# Nanobody design against a SapC family protein

The binder, a nanobody, covered a surface of loops and helices on a SapC family protein from Pseudomonadota. The patch mixed exposed hydrophobic side chains with charged and polar groups.

Target sequence: MTEMLFYQRVIPLDSNAHRNLRIKPESGFGFAAKTNSVPLVSVEFAEAAKEYPIIFVKGSDDAFMPVALTGLRENENLFVDAAGKWQANYVPAFVRRYPFVTSVAAEKQLMVCVDEVADCLKRPDGMALFVNGKPSPYLAQALALLQEYQNHIPATQELSNRLAQFGLLMQTNIEAKMATGGNFGLVGGYIVDEKRLRALNKVKALQLFNSGLLALIYAHLISLGNFQKLLDRLAMREAG

Starting nanobody: EVQLVESGGGLVQAGGSLRLSCVASGIGAGLYSMAWYRQPPGNERDWVATIVGGKTEYADSVKGRFTVSRDNAKNTLYLQMNSLEPEDTATYYCWDWDRIIWGQGTLVTVSS

Predicted complex (target, then binder):
Amino acid sequence: MTEMLFYQRVIPLDSNAHRNLRIKPESGFGFAAKTNSVPLVSVEFAEAAKEYPIIFVKGSDDAFMPVALTGLRENENLFVDAAGKWQANYVPAFVRRYPFVTSVAAEKQLMVCVDEVADCLKRPDGMALFVNGKPSPYLAQALALLQEYQNHIPATQELSNRLAQFGLLMQTNIEAKMATGGNFGLVGGYIVDEKRLRALNKVKALQLFNSGLLALIYAHLISLGNFQKLLDRLAMREAG
Amino acid sequence: EVQLVESGGGLVQAGGSLRLSCVASGIGAGLYSMAWYRQPPGNERDWVATIVGGKTEYADSVKGRFTVSRDNAKNTLYLQMNSLEPEDTATYYCWDWDRIIWGQGTLVTVSS
Repeated sequence: MTEMLFYQRVIPLDSNAHRNLRIKPESGFGFAAKTNSVPLVSVEFAEAAKEYPIIFVKGSDDAFMPVALTGLRENENLFVDAAGKWQANYVPAFVRRYPFVTSVAAEKQLMVCVDEVADCLKRPDGMALFVNGKPSPYLAQALALLQEYQNHIPATQELSNRLAQFGLLMQTNIEAKMATGGNFGLVGGYIVDEKRLRALNKVKALQLFNSGLLALIYAHLISLGNFQKLLDRLAMREAG
Repeated sequence: EVQLVESGGGLVQAGGSLRLSCVASGIGAGLYSMAWYRQPPGNERDWVATIVGGKTEYADSVKGRFTVSRDNAKNTLYLQMNSLEPEDTATYYCWDWDRIIWGQGTLVTVSS
């Protein structure tokens, strides 16, 4: 569901149709300004946990997936300022891969696609995507990083599936009151219940340890302290 | 807030060597997916070298002459440039794929 958050016109990347496209990747993150959460892959957890609350959400297929919270209200991203600058040390990979995305074709083949109306592609002073009908060095590297993101999706799904299988996820009600009198709440989010985690039998606990999933679970739990940082960002935005 | 600062540029005679540095500032900076680009006077910015984890790649024009490396303890990316030619004259930039930022650039001038 969140895979296409800020994508508008996603079409297969083609060396002929996109022969003249140029990209200026430093054009800013305005495309994500109305997104209050972004998907994460598990390899990002350690770095993302330093700045974002990581929670789990249930998708349309009833599968859980981890997201980084970037806002507390609908259509809000507290990390994107008015100039389109991302106000954090780490930018989630889902955001960094824009305007490129891997999409599943009708035959279940993965295709590299591009949002052809992306603002970073409307910059004639940018770098060429194609040179002599072949990917430019920039595009080749961008596609390699997109492939690396794709390679981590199965491990991320394994984390979410194991949490559900072991009954470790609980729905959370997060409410906060602003100093200015406003209220808001987070609905539909899930977190690991630490009481259930610590009560796992030896076999299940050892499985989490040996698989490396336990480290990801604690990164998620530690990340929840970042809710206060989101509240602080909202307060500063309301004051200005 | 992460900033990339290049240094080590200057004037050098053809056949000489220079070592460029790119220092990342900021808590938890990490330099996993980095690249060097260069912009010759009056030309577009061209790719020079990439390091992703421990794997490196080089543009054909610099293979065998340039080496990219990193020192995680110093949060520093290096570009060792040997056997410099006048065509290597450019402003050299480091690029951070993880944060989508450029450094400020350092000028390298190679004289005949």

All structures and binding outcomes here came from computation, not experiment. Residues are numbered sequentially along each chain, not by an antibody scheme.

In the starting model, the binder's CDR3 laid Trp97 against a target helix at Tyr138, Gln141, Ala142 and Leu145. Binder Asp98 formed a salt bridge with target Arg96, and binder Ile100 rested on target Pro25, Phe29 and Arg96. The framework also took part, with its Tyr37, Glu44, Trp47 and Trp102 meeting target Met127, Arg22, Pro137 and Glu26, respectively. Each trial was built on and compared with the current lead, the best design up to that point.

## Trial 1: G26P

In simulations of the complex, the G26P variant was predicted to bind more favorably than the starting design. Gly26, in CDR1, had made no lasting contact, and proline only grazed target Asn89. So small a contact explains little, but proline restricts the backbone and may have reduced the cost of ordering the loop. The swap was carried forward.

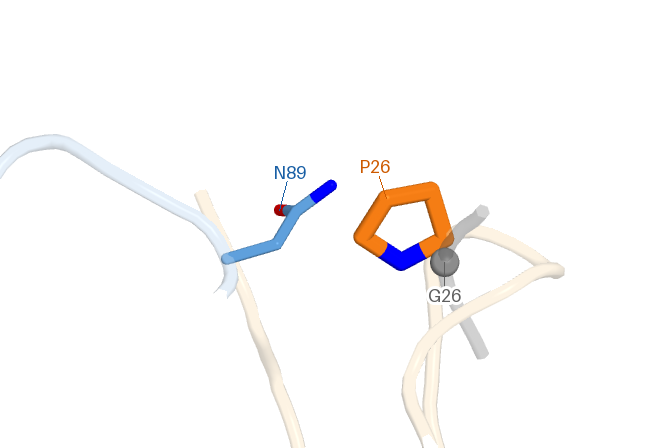
G26P beside target Asn89, with the old side chain in gray, the new one in orange and target residues in blue. Throughout, dashed lines are the polar contacts of just the one model drawn; the discussion ignores those that don't recur across predictions.

## Trial 2: T50L/I100W

T50L/I100W was expected to lower affinity sharply. Thr50 in CDR2 had leaned on target Gln141, and Ile100 in CDR3 on target Pro25, Phe29 and Arg96. The variant could not be placed reliably on the target, so its contacts were unknown. Tryptophan may have been too bulky, or leucine a poor neighbor for the polar glutamine. Neither swap was kept.

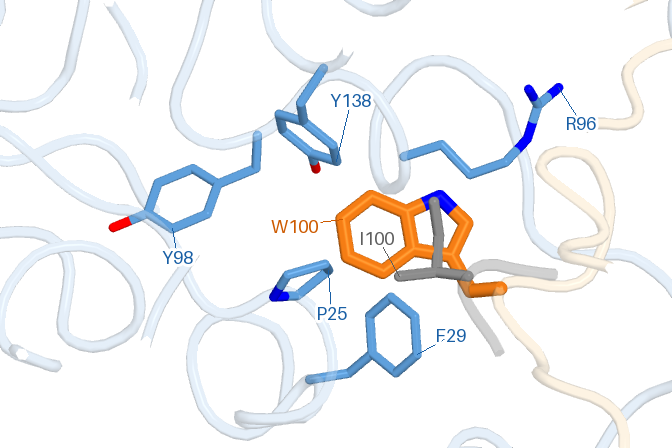
I100W among target Pro25, Phe29, Arg96, Tyr98 and Tyr138.

## Trial 3: D98T/I100L

Upon D98T/I100L, the complex was predicted to form far less readily, and no dependable binding geometry emerged. Binder Asp98 had held target Arg96 through a salt bridge and a backbone hydrogen bond, and neutral threonine could not supply the charge. Leucine kept position 100 hydrophobic but changed the shape offered to target Pro25 and Phe29. Either swap could have been responsible, and both were dropped.

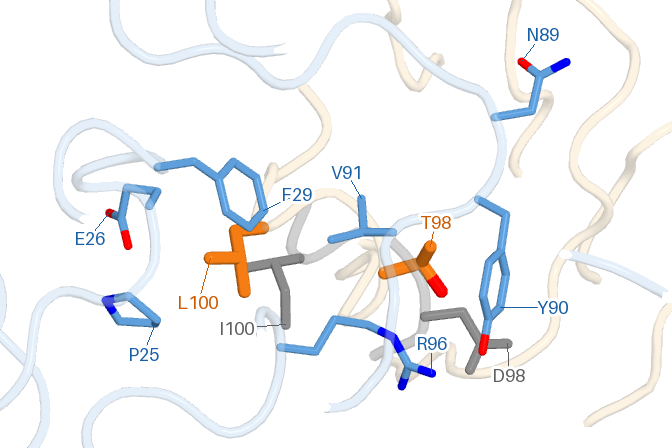
D98T/I100L with target Pro25, Phe29, Tyr90, Val91 and Arg96.

## Trial 4: G28D/R99S/I100V

Computed affinity following G28D/R99S/I100V fell steeply relative to the current lead. Binder Gly28 had brushed target Lys50, binder Arg99 had hydrogen-bonded to the backbone of target Asn89, and binder Ile100 had covered the patch around target Phe29. Shortening both CDR3 side chains plausibly weakened their hold, although the model gave no trustworthy complex in which to check this. The lead was unchanged.

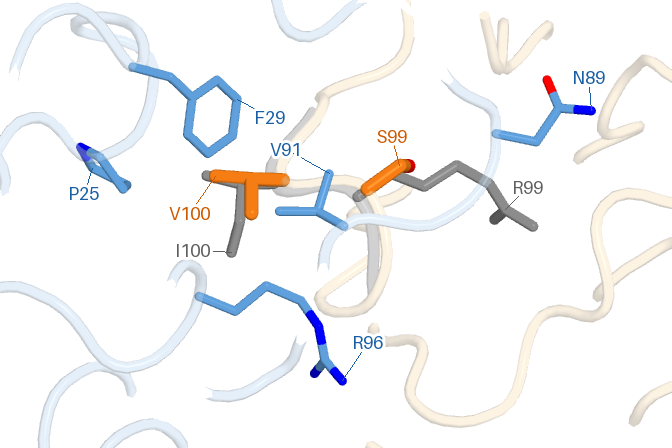
R99S/I100V with target Pro25, Phe29, Asn89, Val91 and Arg96.

## Trial 5: G30S/I100M

In simulations, the G30S/I100M variant was predicted to bind far more favorably than the current lead. Ser30 in CDR1 lightly touched target Glu47, where glycine had had no stable partner. Binder Met100 retained isoleucine's contacts with target Phe29 and Arg96 but let go of Pro25.

The neighbors rearranged as well. Binder Asp98 lost its backbone hydrogen bond to target Arg96, settled against target Tyr90 and paired backbone to backbone with target Val91. Binder Val2 moved from target Asn89 to Gln87, and binder Arg99 lost its bond to the Asn89 backbone. Flexible, unbranched methionine may have let CDR3 seat better, though its effect could not be separated from the serine's. Both swaps joined the lead.

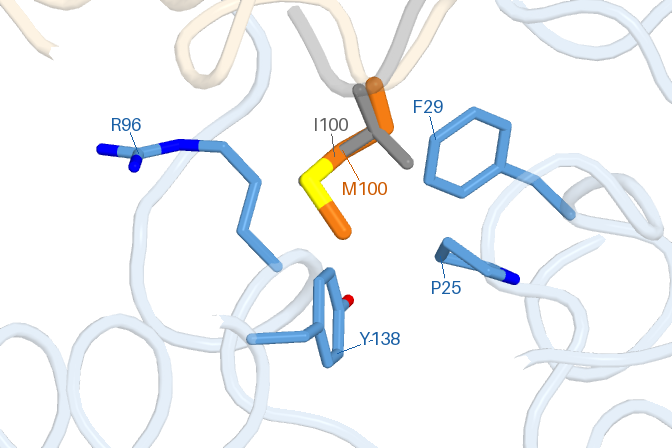
I100M among target Pro25, Phe29, Arg96 and Tyr138.

## Trial 6: A29F

A29F was expected to reduce affinity by a wide margin. Ala29 in CDR1 had just reached target Asn89, whereas phenylalanine found no lasting partner. Binder Val2 came off target Gln87 and binder Asp98 off target Tyr90, although binder Glu1 gained a salt bridge to target Lys85. The ring probably disturbed the loop's seating while adding no packing of its own. Alanine stayed.

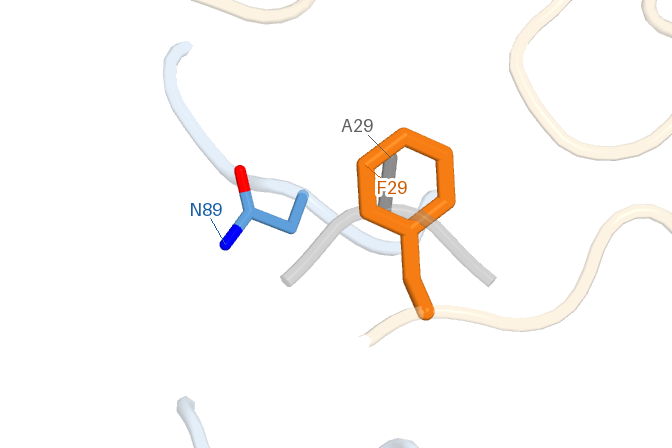
A29F near target Asn89.

## Trial 7: P26G/W97I

With P26G/W97I, the modelled complex formed much less readily and had no reliable arrangement. The first swap undid the CDR1 proline favored in trial 1. The second removed an indole that lay across target Tyr138, Gln141 and Ala142 and hydrogen-bonded to Gln141. Isoleucine offers neither a broad face nor a side-chain donor, so both swaps may have contributed. The pair was discarded.

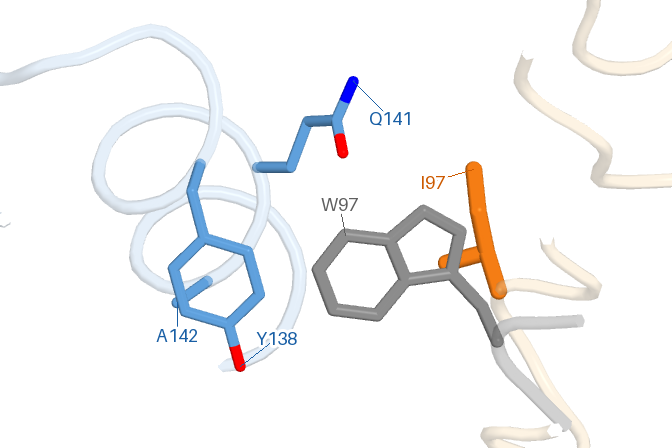
W97I with target Tyr138, Gln141 and Ala142.

## Trial 8: P26D/G28E/T50P

Predicted affinity following P26D/G28E/T50P decreased greatly, and the binder's placement became uncertain. Binder Pro26 and Gly28 had both skimmed target Asn89, and two acids so close together may have distorted CDR1. In CDR2, proline removed the threonine that hydrogen-bonded to target Gln141 and could have strained the backbone. The causes could not be separated, and the lead stood.

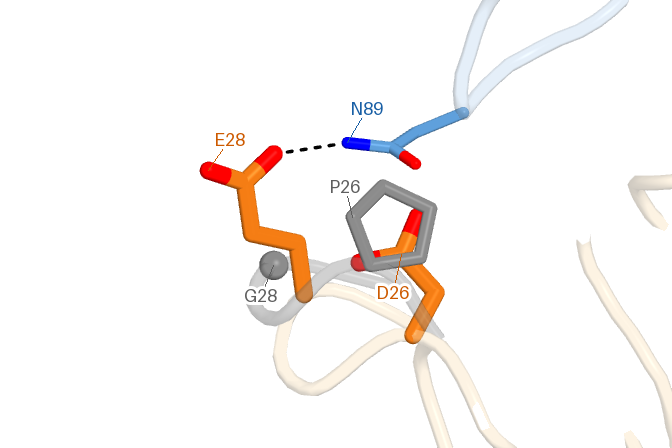
P26D/G28E near target Asn89.

## Trial 9: W97Y

The W97Y variant was computed to bind far less favorably than the current lead. Binder Tyr97 still covered target Tyr138, Gln141 and Ala142, and even reached Leu145, but tryptophan's hydrogen bond to Gln141 was gone. Binder Asp98 also lost its hold on target Tyr90 and Val91. This suggested that the indole both supplied a polar contact and positioned the adjoining backbone. Tryptophan was retained.

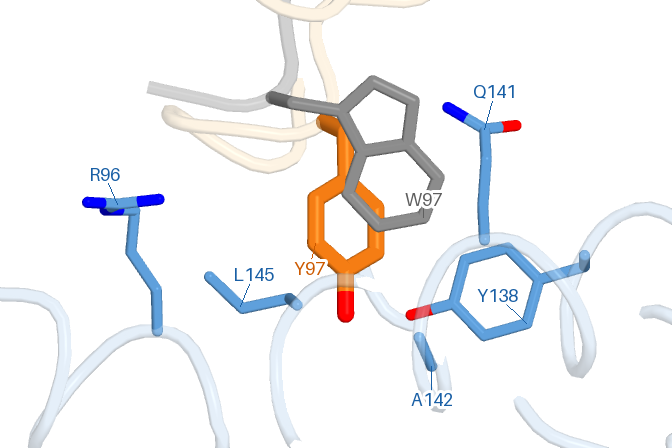
W97Y with target Arg96, Tyr138, Gln141, Ala142 and Leu145.

## Trial 10: W97F

W97F was expected to lower affinity for the target. Phenylalanine lay on the same helix residues as tryptophan but could not hydrogen-bond to target Gln141, which bonded to binder Ser33 instead. Binder Asp98 again left target Tyr90 and Val91, supporting the idea that a single ring could not stand in for the indole. The contacts did not explain why phenylalanine cost less than tyrosine. The swap was not kept.

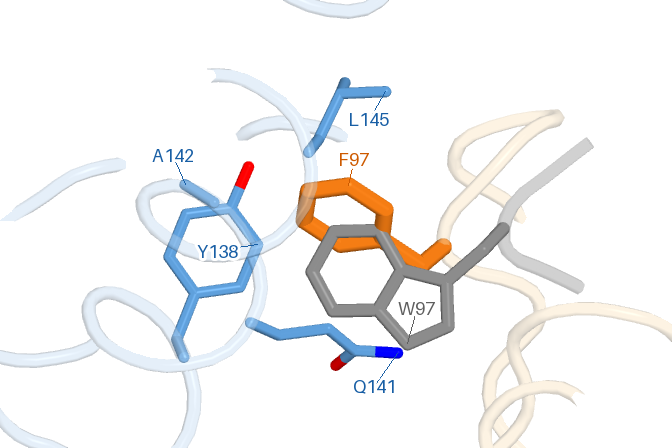
W97F with target Tyr138, Gln141, Ala142 and Leu145.

## Trial 11: W97Y/D98Y/M100I

Upon W97Y/D98Y/M100I, the complex was computed to form far less readily. Binder Tyr97 again covered the helix without bonding to target Gln141. Binder Tyr98 leaned on target Arg96 in place of aspartate's contacts with target Tyr90 and Val91, while binder Ile100 kept target Phe29 and traded Arg96 for Pro25. New hydrogen bonds from binder Ser33 and Trp95 to target Gln141 evidently did not compensate. All three swaps were set aside.

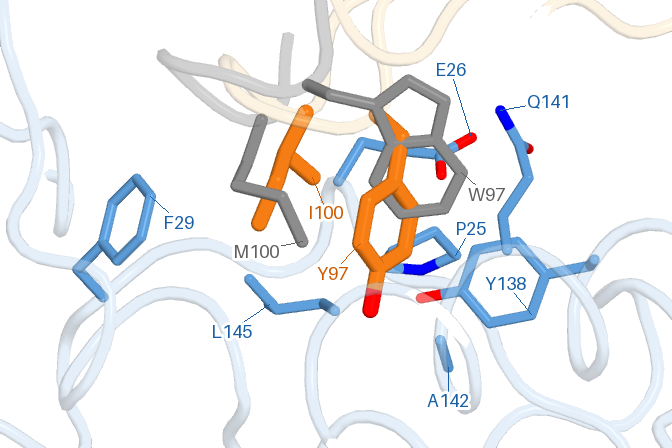
W97Y/M100I with target Pro25, Phe29, Tyr138, Gln141 and Leu145.

## Trial 12: A29Y

Modelled affinity following A29Y dropped far below that of the current lead. Tyrosine gave up alanine's light touch on target Asn89 and made no persistent contact. As with phenylalanine, binder Val2 left target Gln87 and binder Asp98 left target Tyr90. The shared pattern pointed to ring bulk as the likely problem, and the swap was rejected.

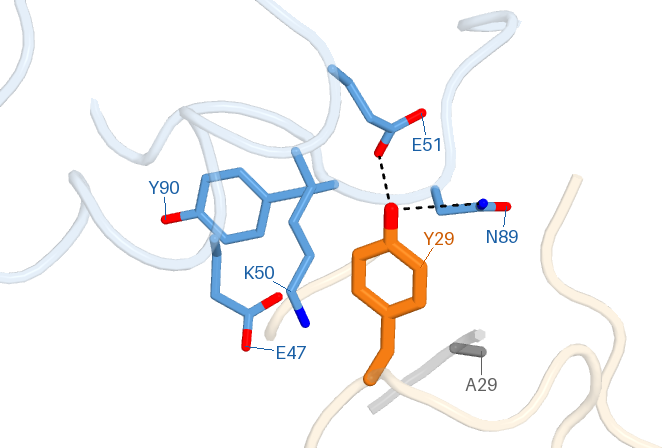
A29Y with target Glu47, Lys50, Glu51, Asn89 and Tyr90.

## Trial 13: I27F/S30T/R99I

In simulations, the I27F/S30T/R99I variant was predicted to bind about as favorably as the current lead. Binder Phe27 lost isoleucine's faint contact with target Asn89. Binder Thr30, where serine had only grazed target Glu47, hydrogen-bonded to the backbone of target Asn89 and rested on Tyr90. Binder Ile99 exchanged arginine's hydrogen bond and packing at target Asn89 for contact with Tyr90 and Val91. Gains and losses may have cancelled, and the lead remained as it was.

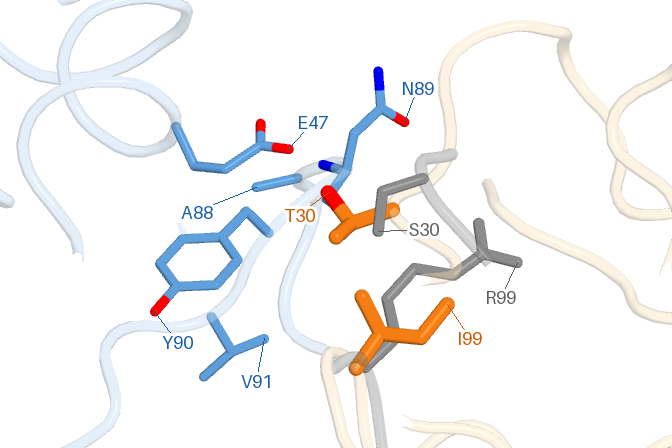
S30T/R99I with target Glu47, Ala88, Asn89, Tyr90 and Val91.

## Trial 14: A29G/S33W/E57L

A29G/S33W/E57L was expected to raise affinity. Ser33 in CDR1 had had no steady partner, whereas tryptophan spread over target Gln141, Ala144 and Leu145 and hydrogen-bonded to Gln141. An indole suits such a mix of aliphatic and amide groups.

Binder Gly29 brushed target Asn89 as alanine had, and position 57 in CDR2 made no lasting contact before or after. Binder Pro26 and Gly28 gained backbone hydrogen bonds to target Asn89 and Lys50, respectively, and binder Val2 reached target Ala88. The tryptophan was the most visible candidate for the gain, but glycine may also have let CDR1 settle, and no swap was tested alone. All three were kept.

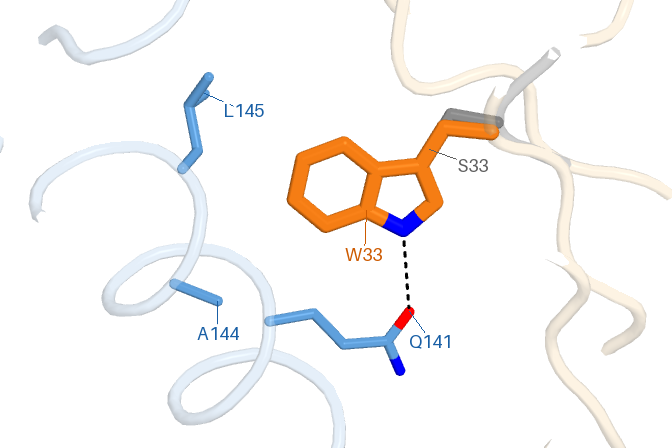
S33W with target Gln141, Ala144 and Leu145.

## G26P/A29G/G30S/S33W/E57L/I100M

The design from trial 14 was the best overall and was predicted to bind far more favorably than the start, with a confidently modelled interface.

Final nanobody: EVQLVESGGGLVQAGGSLRLSCVASPIGGSLYWMAWYRQPPGNERDWVATIVGGKTLYADSVKGRFTVSRDNAKNTLYLQMNSLEPEDTATYYCWDWDRMIWGQGTLVTVSS

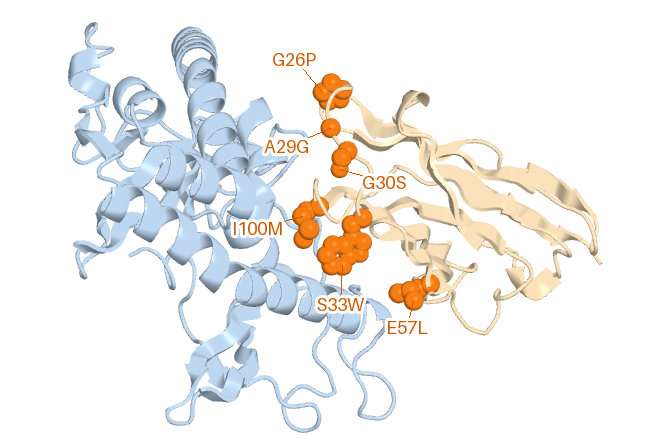
The whole final complex, with the target in pale blue, the binder in pale orange and side chains that differ from the start as orange spheres.

## What this target wants from a binder

The predictions favored tryptophan at binder position 97, lying on the target helix and hydrogen-bonding to Gln141, with Trp33 and Thr50 of the binder engaging the same glutamine. They favored designs with aspartate at 98, meeting target Tyr90, Val91 and Arg96, and flexible methionine at 100 against target Phe29, although neither position was varied alone. In CDR1 they favored proline at 26 and small residues at 29 and 30. Position 99 accepted arginine or, in one combination, isoleucine. Framework Tyr37, Glu44, Trp47 and Trp102 also carried the interface but were never swapped.

The predictions argued against aromatic rings at binder position 29 and smaller rings at 97. Acids at 26 or 28, leucine or proline at 50, and tryptophan, leucine or valine at 100 appeared only in unfavorable combinations, so the case for avoiding them was less certain.